Biochemist: The target is a TetR-family transcriptional regulator from Gracilibacillus: MAARRAVEQELTRQMIIDVAHELFVEEGYQNVSMRKIARSLGYSHGAIYYHFKNKADLLTAMVDQDFAMINNEIDKLDHLNMKNEEKLRQLLLGYIQFGVNHKHHYEVMFMIRDKEVNSHTMESPNKSYYRFSKKVAELTNNQLPVTVIWSVFLMLHGFVAQYCRTDQSYENIRGLAETHVHLILRAINN

The starting design is an 88-residue minibinder: DDDDDFYVSEEEMREFLEVLRDTLDSFPDADDADDEDVEEFKALMQEIESAIGSLSPKNFVEAAGFLLRQLLQLLSEYAFSRWRRARQ

This is the structural model for those sequences.
């Protein structure tokens, strides 16, 4: 009776992140425990802790991955055959789409203080803001003052904050997001 | 190579910090360090102000992003706290 030695794929950080992401999207940060994540994967509670010290550590890794995805989408703009103004429009809409589609992560990152999370998240958001700001500057031919770039960021945040605490999907508010981005673009163009 | 693509003057750096300070001061009851978190934010901002002459544009923009994140968290918590009290 050899117990079926199922070829257990060795538990990876990415497997944990993927399941946690799905659970956080569906249930929210406060309603998801490390035990629930382990159960969903079919692994022991202790196996999860081998990879992540606590829930905040896991959330930080998820946020870093989300920002890496955003940065990759930013980099892809360089390969598109379109005018810089349209690339900028896509960048700003992409920010709103990210925030609305990752609302629980967005809340923890920008709207709710959690000192454990804040102590872990310093590098990735800072680098992502730099990349965002650099891309906006490039797409505006380096003519836009940095304080205006910060105002653009604040206007995007205001839109996301309004909708990230609702049940609205990006598809439900796409028209409003397009209007908001259109107004931002008119404002920075004189 | 990367430094040629993005420039922030020292004057622009100071303007950013002024905008953050003005934003924080625009909320009622946020004007003094009665709150440990507000004190921490102001100390971080002052640390960056004192280092402006030695920060590269990249390093400043990364620090600015962190300050913006912290400011947004403070203002969001504050607004929700006031909103809840007004409902009582």
């Amino acid at each position: 009776m050899a117990a079926r030695r199922a070829v257990e794929q060795e538990l990876t950080r990415q497997m944990i992140i993927d399941v946690a992401h799905e659970l956080f999207v569906e249930e929210g940060y406060q309603n998801v425990s490390m035990r629930k994540i382990a159960r969903s994967l079919g692994y022991s509670h202790g196996a999860i802790y081998y990879h992540f010290k606590n829930k905040a550590d896991l959330l930080t890794a998820m946020v870093d991955q989300d920002f890496a995805m955003i940065n990759n989408e930013i980099d892809k703009l360089d390969h598109l055959n379109m005018k810089n103004e349209e690339k900028l429009r896509q960048l700003l809409l992409g920010y709103i789409q990210f925030g609305v589609n990752h609302k629980h992560h967005y809340e923890v990152m920008f709207m709710i203080r959690d000192k454990e999370v804040n102590s872990h998240t310093m590098e990735s958001p800072n680098k992502s803001y730099y990349r965002f700001s650099k891309k906006v500057a490039e797409l505006t031919n380096n003519q836009l003052p940095v304080t205006v770039i910060w105002s653009v960021f604040l206007m995007l945040h205001g839109f996301v904050a309004q909708y990230c605490r609702t049940d609205q999907s990006y598809e439900n508010i796409r028209g409003l997001a397009e209007t908001h981005v259109h107004l931002i673009l008119r404002a920075i163009n004189n | 190579d990367d430094d040629d693509d993005f420039y922030v003057s020292e004057e622009e750096m100071r303007e950013f910090l002024e905008v953050l300070r003005d934003t924080l001061d625009s909320f009622p009851d946020a004007d003094d360090a009665d709150d440990e978190d507000v004190e921490e934010f102001k100390a971080l901002m002052q640390e960056i102000e004192s280092a402006i002459g030695s920060l590269s544009p990249k390093n400043f923009v990364e620090a600015a992003g962190f300050l913006l994140r912290q400011l947004l968290q403070l203002l969001s918590e504050y607004a929700f706290s006031r909103w809840r009290r007004a409902r009582q």

How does it sit?

Structural biologist: Its third helix lies across the target from Tyr130 and Trp150 to Phe110 and Arg113, while its N-terminal loop reaches target Ala137 and Val146. All the structures and binding effects we discuss are computed, not measured.

Biochemist: With that as the baseline, what does Leu68→Pro do to the binder?

Structural biologist: Leu68, in helix 3, rests against target Tyr129, Trp150 and Phe153. With proline, predicted binding is reduced, and no reliable pose emerges. Proline probably both distorts the helix and gives up contact with that aromatic patch.

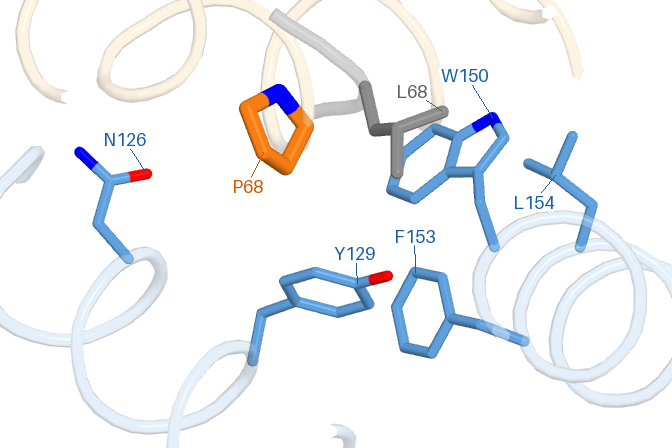
Leu68→Pro near target Tyr129, Trp150 and Phe153, with the old side chain gray, the new one orange and target residues blue. In every panel, a dashed line is a polar contact in that particular model; the description keeps to bonds found in a majority of the models.

Biochemist: And Asp31→Gly?

Structural biologist: Asp31 is in a loop, without lasting target contact. Computed binding goes down, and the binder's placement becomes uncertain. Contacts don't explain this, though glycine may loosen the loop.

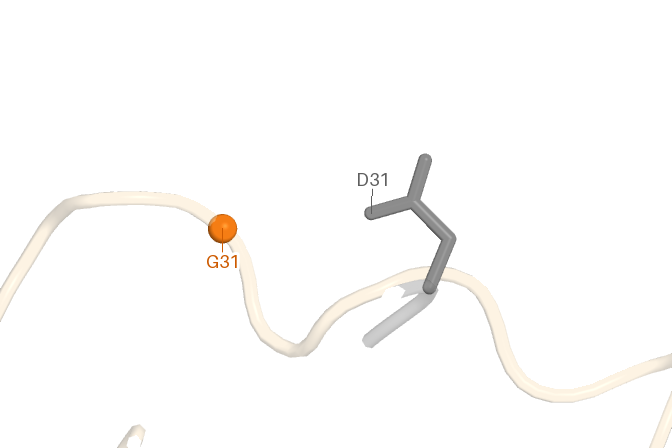
Asp31→Gly laid onto the baseline pose, with no target residue close enough to draw.

Biochemist: What about Phe6→Gln?

Structural biologist: Phe6, in the N-terminal loop, nestles among target Tyr130, Ser133, Lys134 and Ala137. The mutation is predicted to weaken binding, leaving no dependable pose. A flexible amide probably covers that helical surface less well than a nonpolar ring.

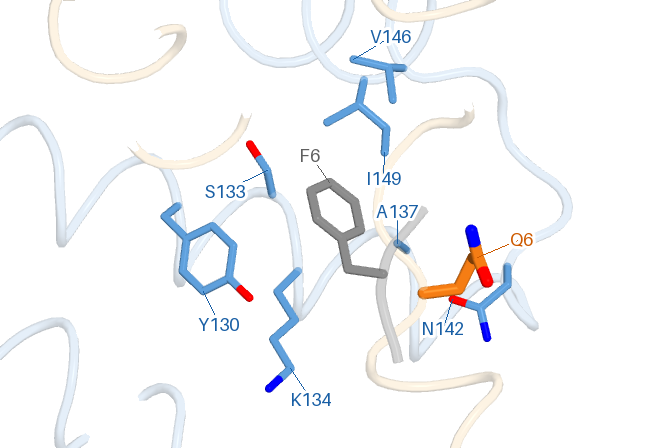
Phe6→Gln laid onto the baseline pose, beside target Tyr130, Ser133, Lys134 and Ala137.

Biochemist: How do Glu36→Asp, Leu72→His and Gln73→Ser fare together?

Structural biologist: Glu36, in helix 2, has no regular partner. In helix 3, Leu72 touches target Phe110 and His157, while Gln73 lies along Phe110 through Arg113, hydrogen-bonding to the backbone there and to Asn118. This design is a poorer predicted binder, with no clear pose. Histidine may be too polar or serine too short, but their effects aren't separated.

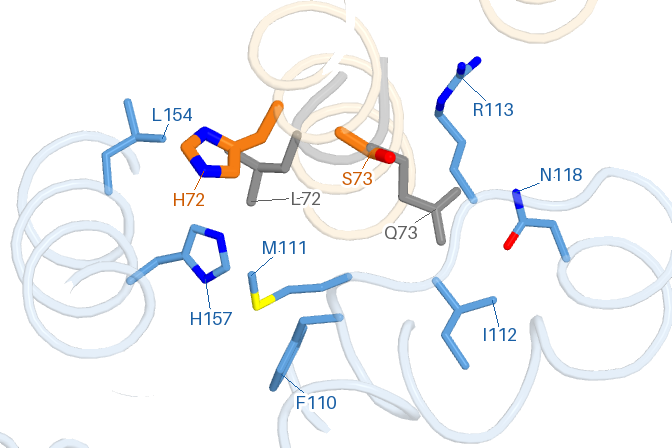
Gln73→Ser and Leu72→His near target Phe110, Asn118 and His157.

Biochemist: And Gln73→Phe alone?

Structural biologist: That removes the amide that bonds to target Asn118 and the Ile112 backbone. It is computed to be unfavorable, and the binder can't be placed reliably. The ring may be too bulky so near the target's backbone.

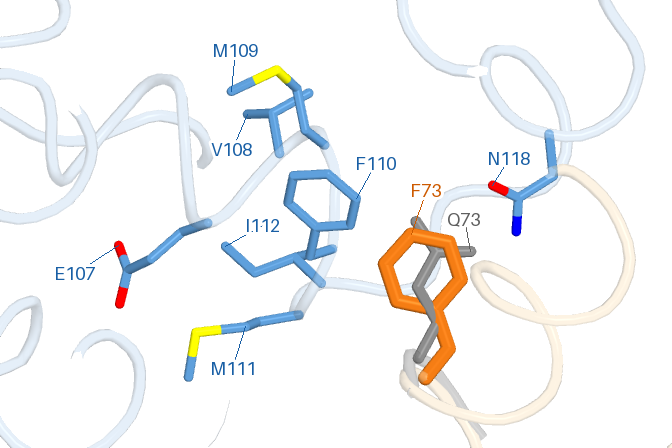
Gln73→Phe beside target Phe110, Met111, Ile112 and Asn118.

Biochemist: What happens with Thr23→Gln?

Structural biologist: Thr23, in helix 1, makes no consistent target contact. Predicted binding is essentially unchanged, so the starting design remains the baseline. Glutamine gains a hydrogen bond to target Trp150, but binder Arg69 loses its packing against target Met109, perhaps offsetting it.

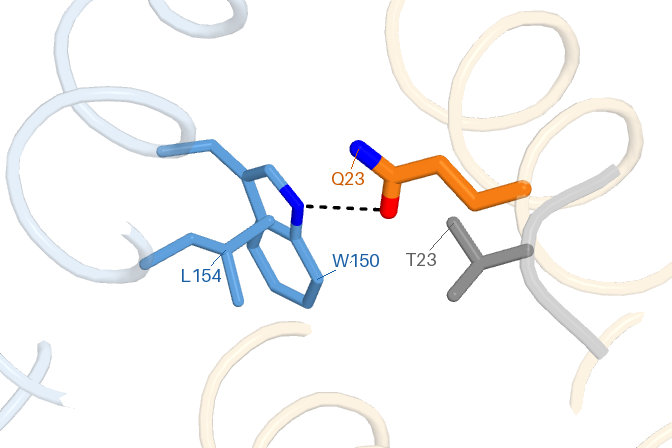
Thr23→Gln near target Trp150 and Leu154.

Biochemist: Suppose Thr23→Gln comes with Asp5→Gly and Gln73→Ile?

Structural biologist: Loop residue Asp5 only grazes target Asn142, Thr23 has no partner, and Gln73 has its hydrogen-bond network. Predicted binding is improved, and this becomes the baseline. Ile73 contacts target Phe110, Met111 and Arg113 without those hydrogen bonds, while Gly5 and Gln23 have no stable contacts. Binder Arg69 trades its bond to target Asn118 for one to the Val108 backbone and meets target Phe67. Compact hydrophobic packing may suit position 73, though no single mutation can take the credit.

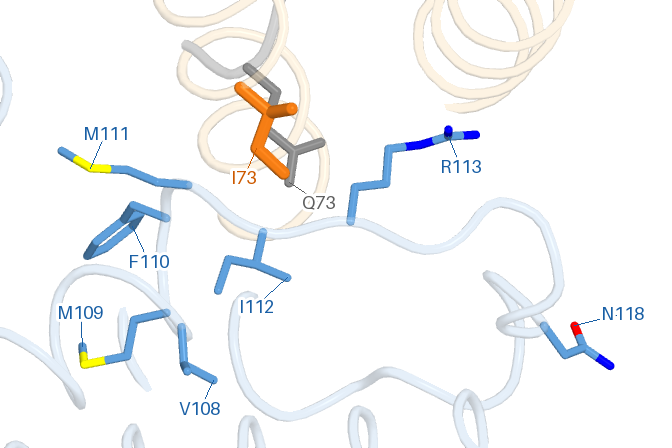
Gln73→Ile beside target Phe110, Met111 and Arg113.

Biochemist: From there, what does Phe6→His do?

Structural biologist: Phe6 still sits among target Tyr130, Ser133, Lys134 and Ala137. Computed binding goes down sharply, with no trustworthy pose. Taken with glutamine, this suggests the site needs hydrophobicity as well as a ring's shape.

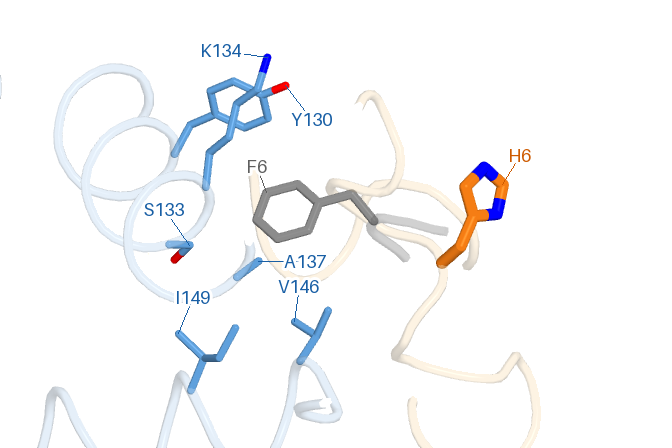
Phe6→His laid onto the baseline pose, near target Tyr130, Lys134 and Ala137.

Biochemist: And Glu15→Ala?

Structural biologist: Glu15, in helix 1, doesn't engage the target steadily. The mutation is predicted to strengthen binding and is kept. Alanine has no partner either, but binder Asp4 and Tyr7 gain hydrogen bonds to target Tyr130 and the Gln143 backbone, and binder Phe6 reaches target Val146. Some contacts with target Arg113 and Trp150 disappear. The effect looks indirect, perhaps through alanine's preference for helices.

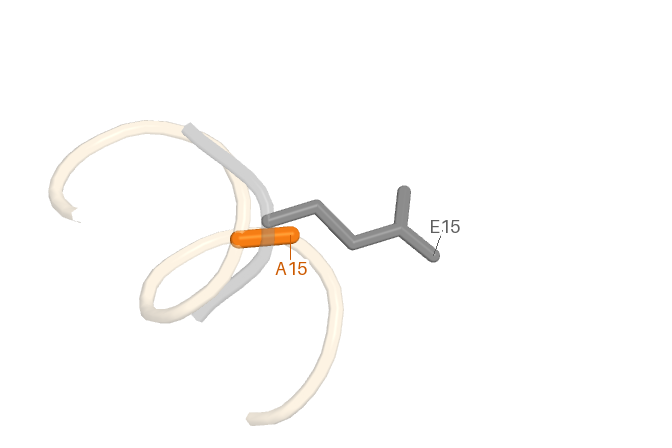
Glu15→Ala, with no target residue near enough to show.

Biochemist: What about Tyr7→Leu, Val61→Thr and Gly65→Asn?

Structural biologist: Loop residue Tyr7 lies along target Gln143, Leu144 and Pro145, hydrogen-bonding to the backbones of Gln143 and Val146. In helix 3, Val61 touches target Tyr129, Tyr130 and Val146, and Gly65 brushes Tyr129. Predicted binding is greatly reduced, and the pose is unresolved. Losing the ring, adding polarity at 61 or crowding at 65 could each contribute.

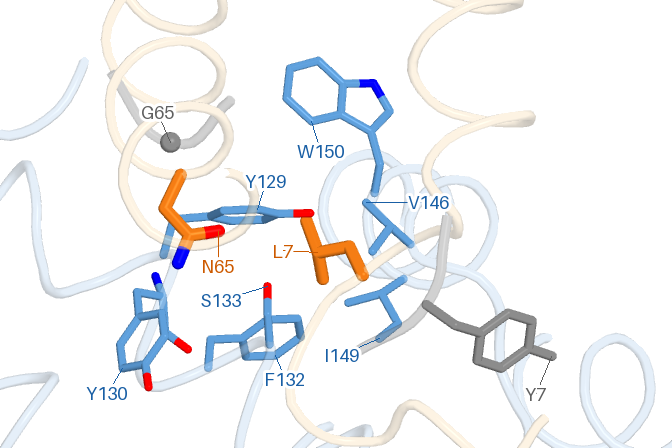
Tyr7→Leu and Gly65→Asn laid onto the baseline pose, near target Tyr129, Tyr130 and Val146.

Biochemist: And Tyr7→Glu by itself?

Structural biologist: That replaces the ring lying along the target's Gln143 to Pro145 stretch. The design is a far poorer predicted binder, without a settled pose. A charged carboxylate probably can't replace tyrosine's broad packing surface.

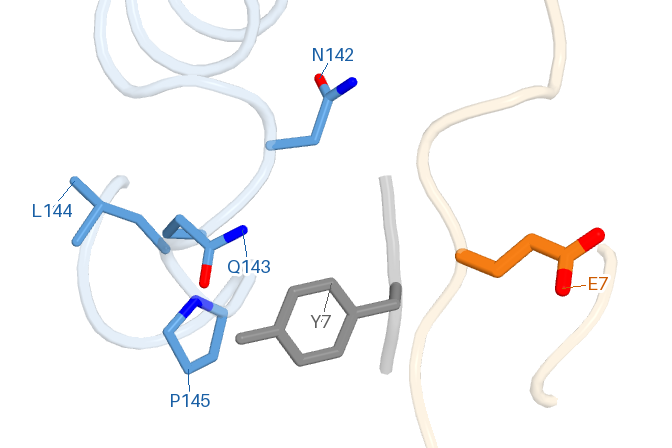
Tyr7→Glu laid onto the baseline pose, beside target Gln143, Leu144 and Pro145.

Biochemist: How about Phe16→Leu, Leu20→Ala and Lys58→Arg?

Structural biologist: In helix 1, Phe16 leans on target Trp150, which Leu20 just skims. Lys58, in helix 3, touches target Tyr130. Computed binding goes up, and all three join the baseline. Leu16 contacts target Val146, Thr147 and Trp150, Ala20 meets Trp150, and Arg58 stays against Tyr130. Binder Gln23 and Leu67 also engage that tryptophan, and Ile73 gains a backbone hydrogen bond with target Phe110, although the loop contacts gained with Ala15 vanish. Smaller side chains may let helix 1 settle around the tryptophan, but the mutations aren't isolated.

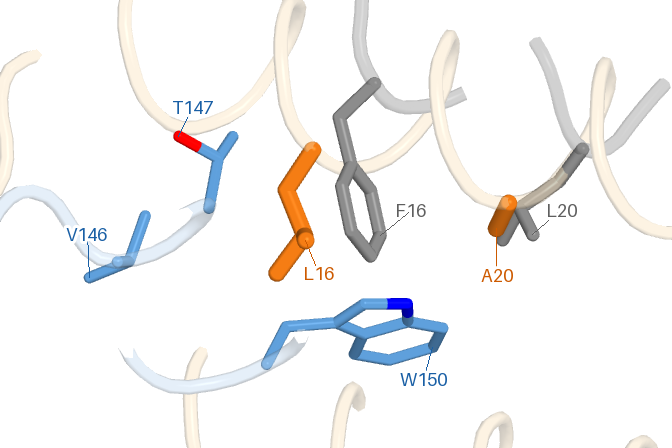
Phe16→Leu and Leu20→Ala beside target Val146, Thr147 and Trp150.

Biochemist: What does Leu16→Gln do?

Structural biologist: Leu16 spans target Val146, Thr147 and Trp150. Glutamine is computed to be strongly unfavorable, and no credible pose remains. Its size is similar, so the likely cost is putting a polar amide against a largely nonpolar patch.

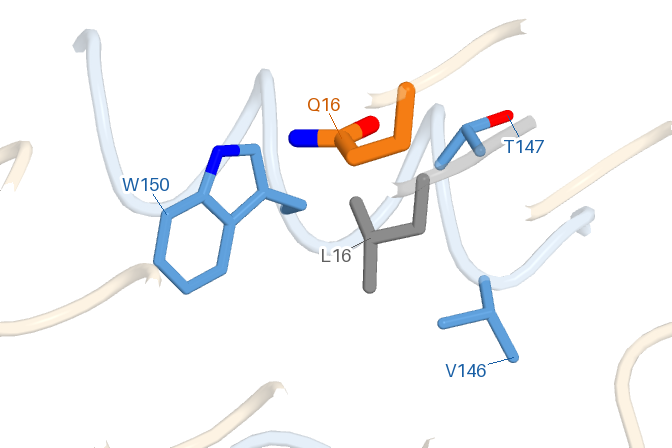
Leu16→Gln near target Val146, Thr147 and Trp150.

Biochemist: And Phe66→Gly?

Structural biologist: Phe66, in helix 3, rests against target Asn126. Predicted binding is improved, and glycine is carried forward. Gly66 hydrogen-bonds to Asn126 through its backbone. Binder Glu40 gains a salt bridge to target Arg113, and binder Leu44 and Glu62 meet target His120 and Lys127, respectively, while Ile73 loses its packing against target Phe110. Glycine usually destabilizes helices, but removing the ring may allow a closer fit.

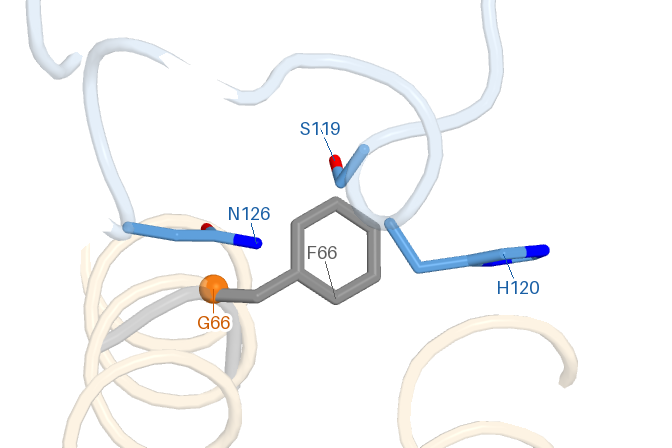
Phe66→Gly near target Ser119, His120 and Asn126.

Biochemist: What about Leu44→Asn, Glu49→Ala and Phe80→Arg?

Structural biologist: Leu44, in helix 2, touches target His120. Neither Glu49 in that helix nor Phe80 in helix 3 has a persistent contact in this baseline. The combination is predicted to weaken binding greatly, and the pose becomes uncertain. Losing leucine's packing is a plausible cause, but the other mutations could disturb the fold.

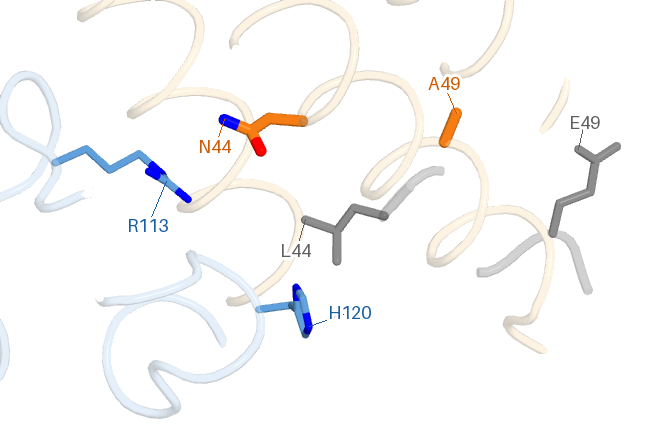
Leu44→Asn and Glu49→Ala laid onto the baseline pose, with target Arg113 and His120.

Biochemist: And Leu16→Gln, Leu44→Asn and Pro57→Ser?

Structural biologist: Leu16 covers the target's Trp150 patch and Leu44 meets target His120, while Pro57, in helix 3, has no regular partner. Computed binding goes down steeply, with no reliable placement, so the baseline stands. Leu16→Gln was very unfavorable alone and may be enough to explain this.

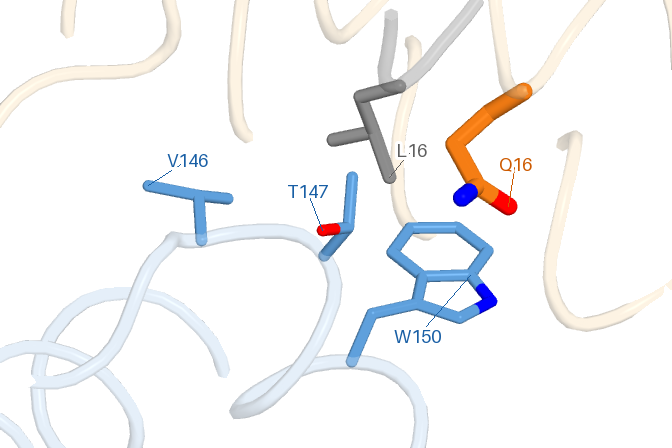
Leu16→Gln beside target Val146, Thr147 and Trp150.

Biochemist: Which design comes out best overall?

Structural biologist: The one carrying Asp5→Gly, Glu15→Ala, Phe16→Leu, Leu20→Ala, Thr23→Gln, Lys58→Arg, Phe66→Gly and Gln73→Ile. It is a far better predicted binder than the start, with a confidently modelled interface. Its sequence is: DDDDGFYVSEEEMRALLEVARDQLDSFPDADDADDEDVEEFKALMQEIESAIGSLSPRNFVEAAGGLLRQLLILLSEYAFSRWRRARQ

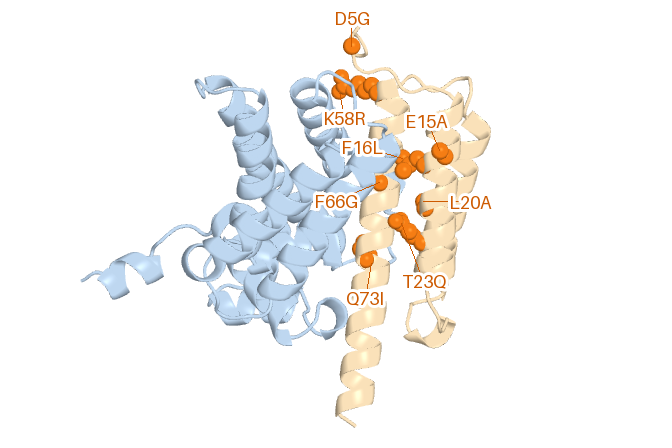
The final complex, with the target pale blue, the binder pale orange and side chains that differ from the start as orange spheres.

Biochemist: So what does this target want from a binder?

Structural biologist: The predictions favor nonpolar cover around target Trp150 and its neighbors, supplied by binder Leu16, Ala20, Leu67 and Leu68. They also favor aromatic loop residues, Phe6 and Tyr7. Along helix 3, Val61 meets target Tyr129 and Tyr130, Leu72 meets target Phe110 and His157, and Arg69 hydrogen-bonds to the target's backbone. At the edge, binder Asp34, Asp37 and Glu40 offer negative charge to target Lys115 and Arg113.

Glycine is preferred to phenylalanine at binder position 66, and alanine to glutamate at 15. Isoleucine appears to suit 73, though that evidence comes only from a combination. The predictions argue against polar replacements at 6 and 16, glutamate at 7, proline at 68, phenylalanine at 73 and, even away from the interface, glycine at 31.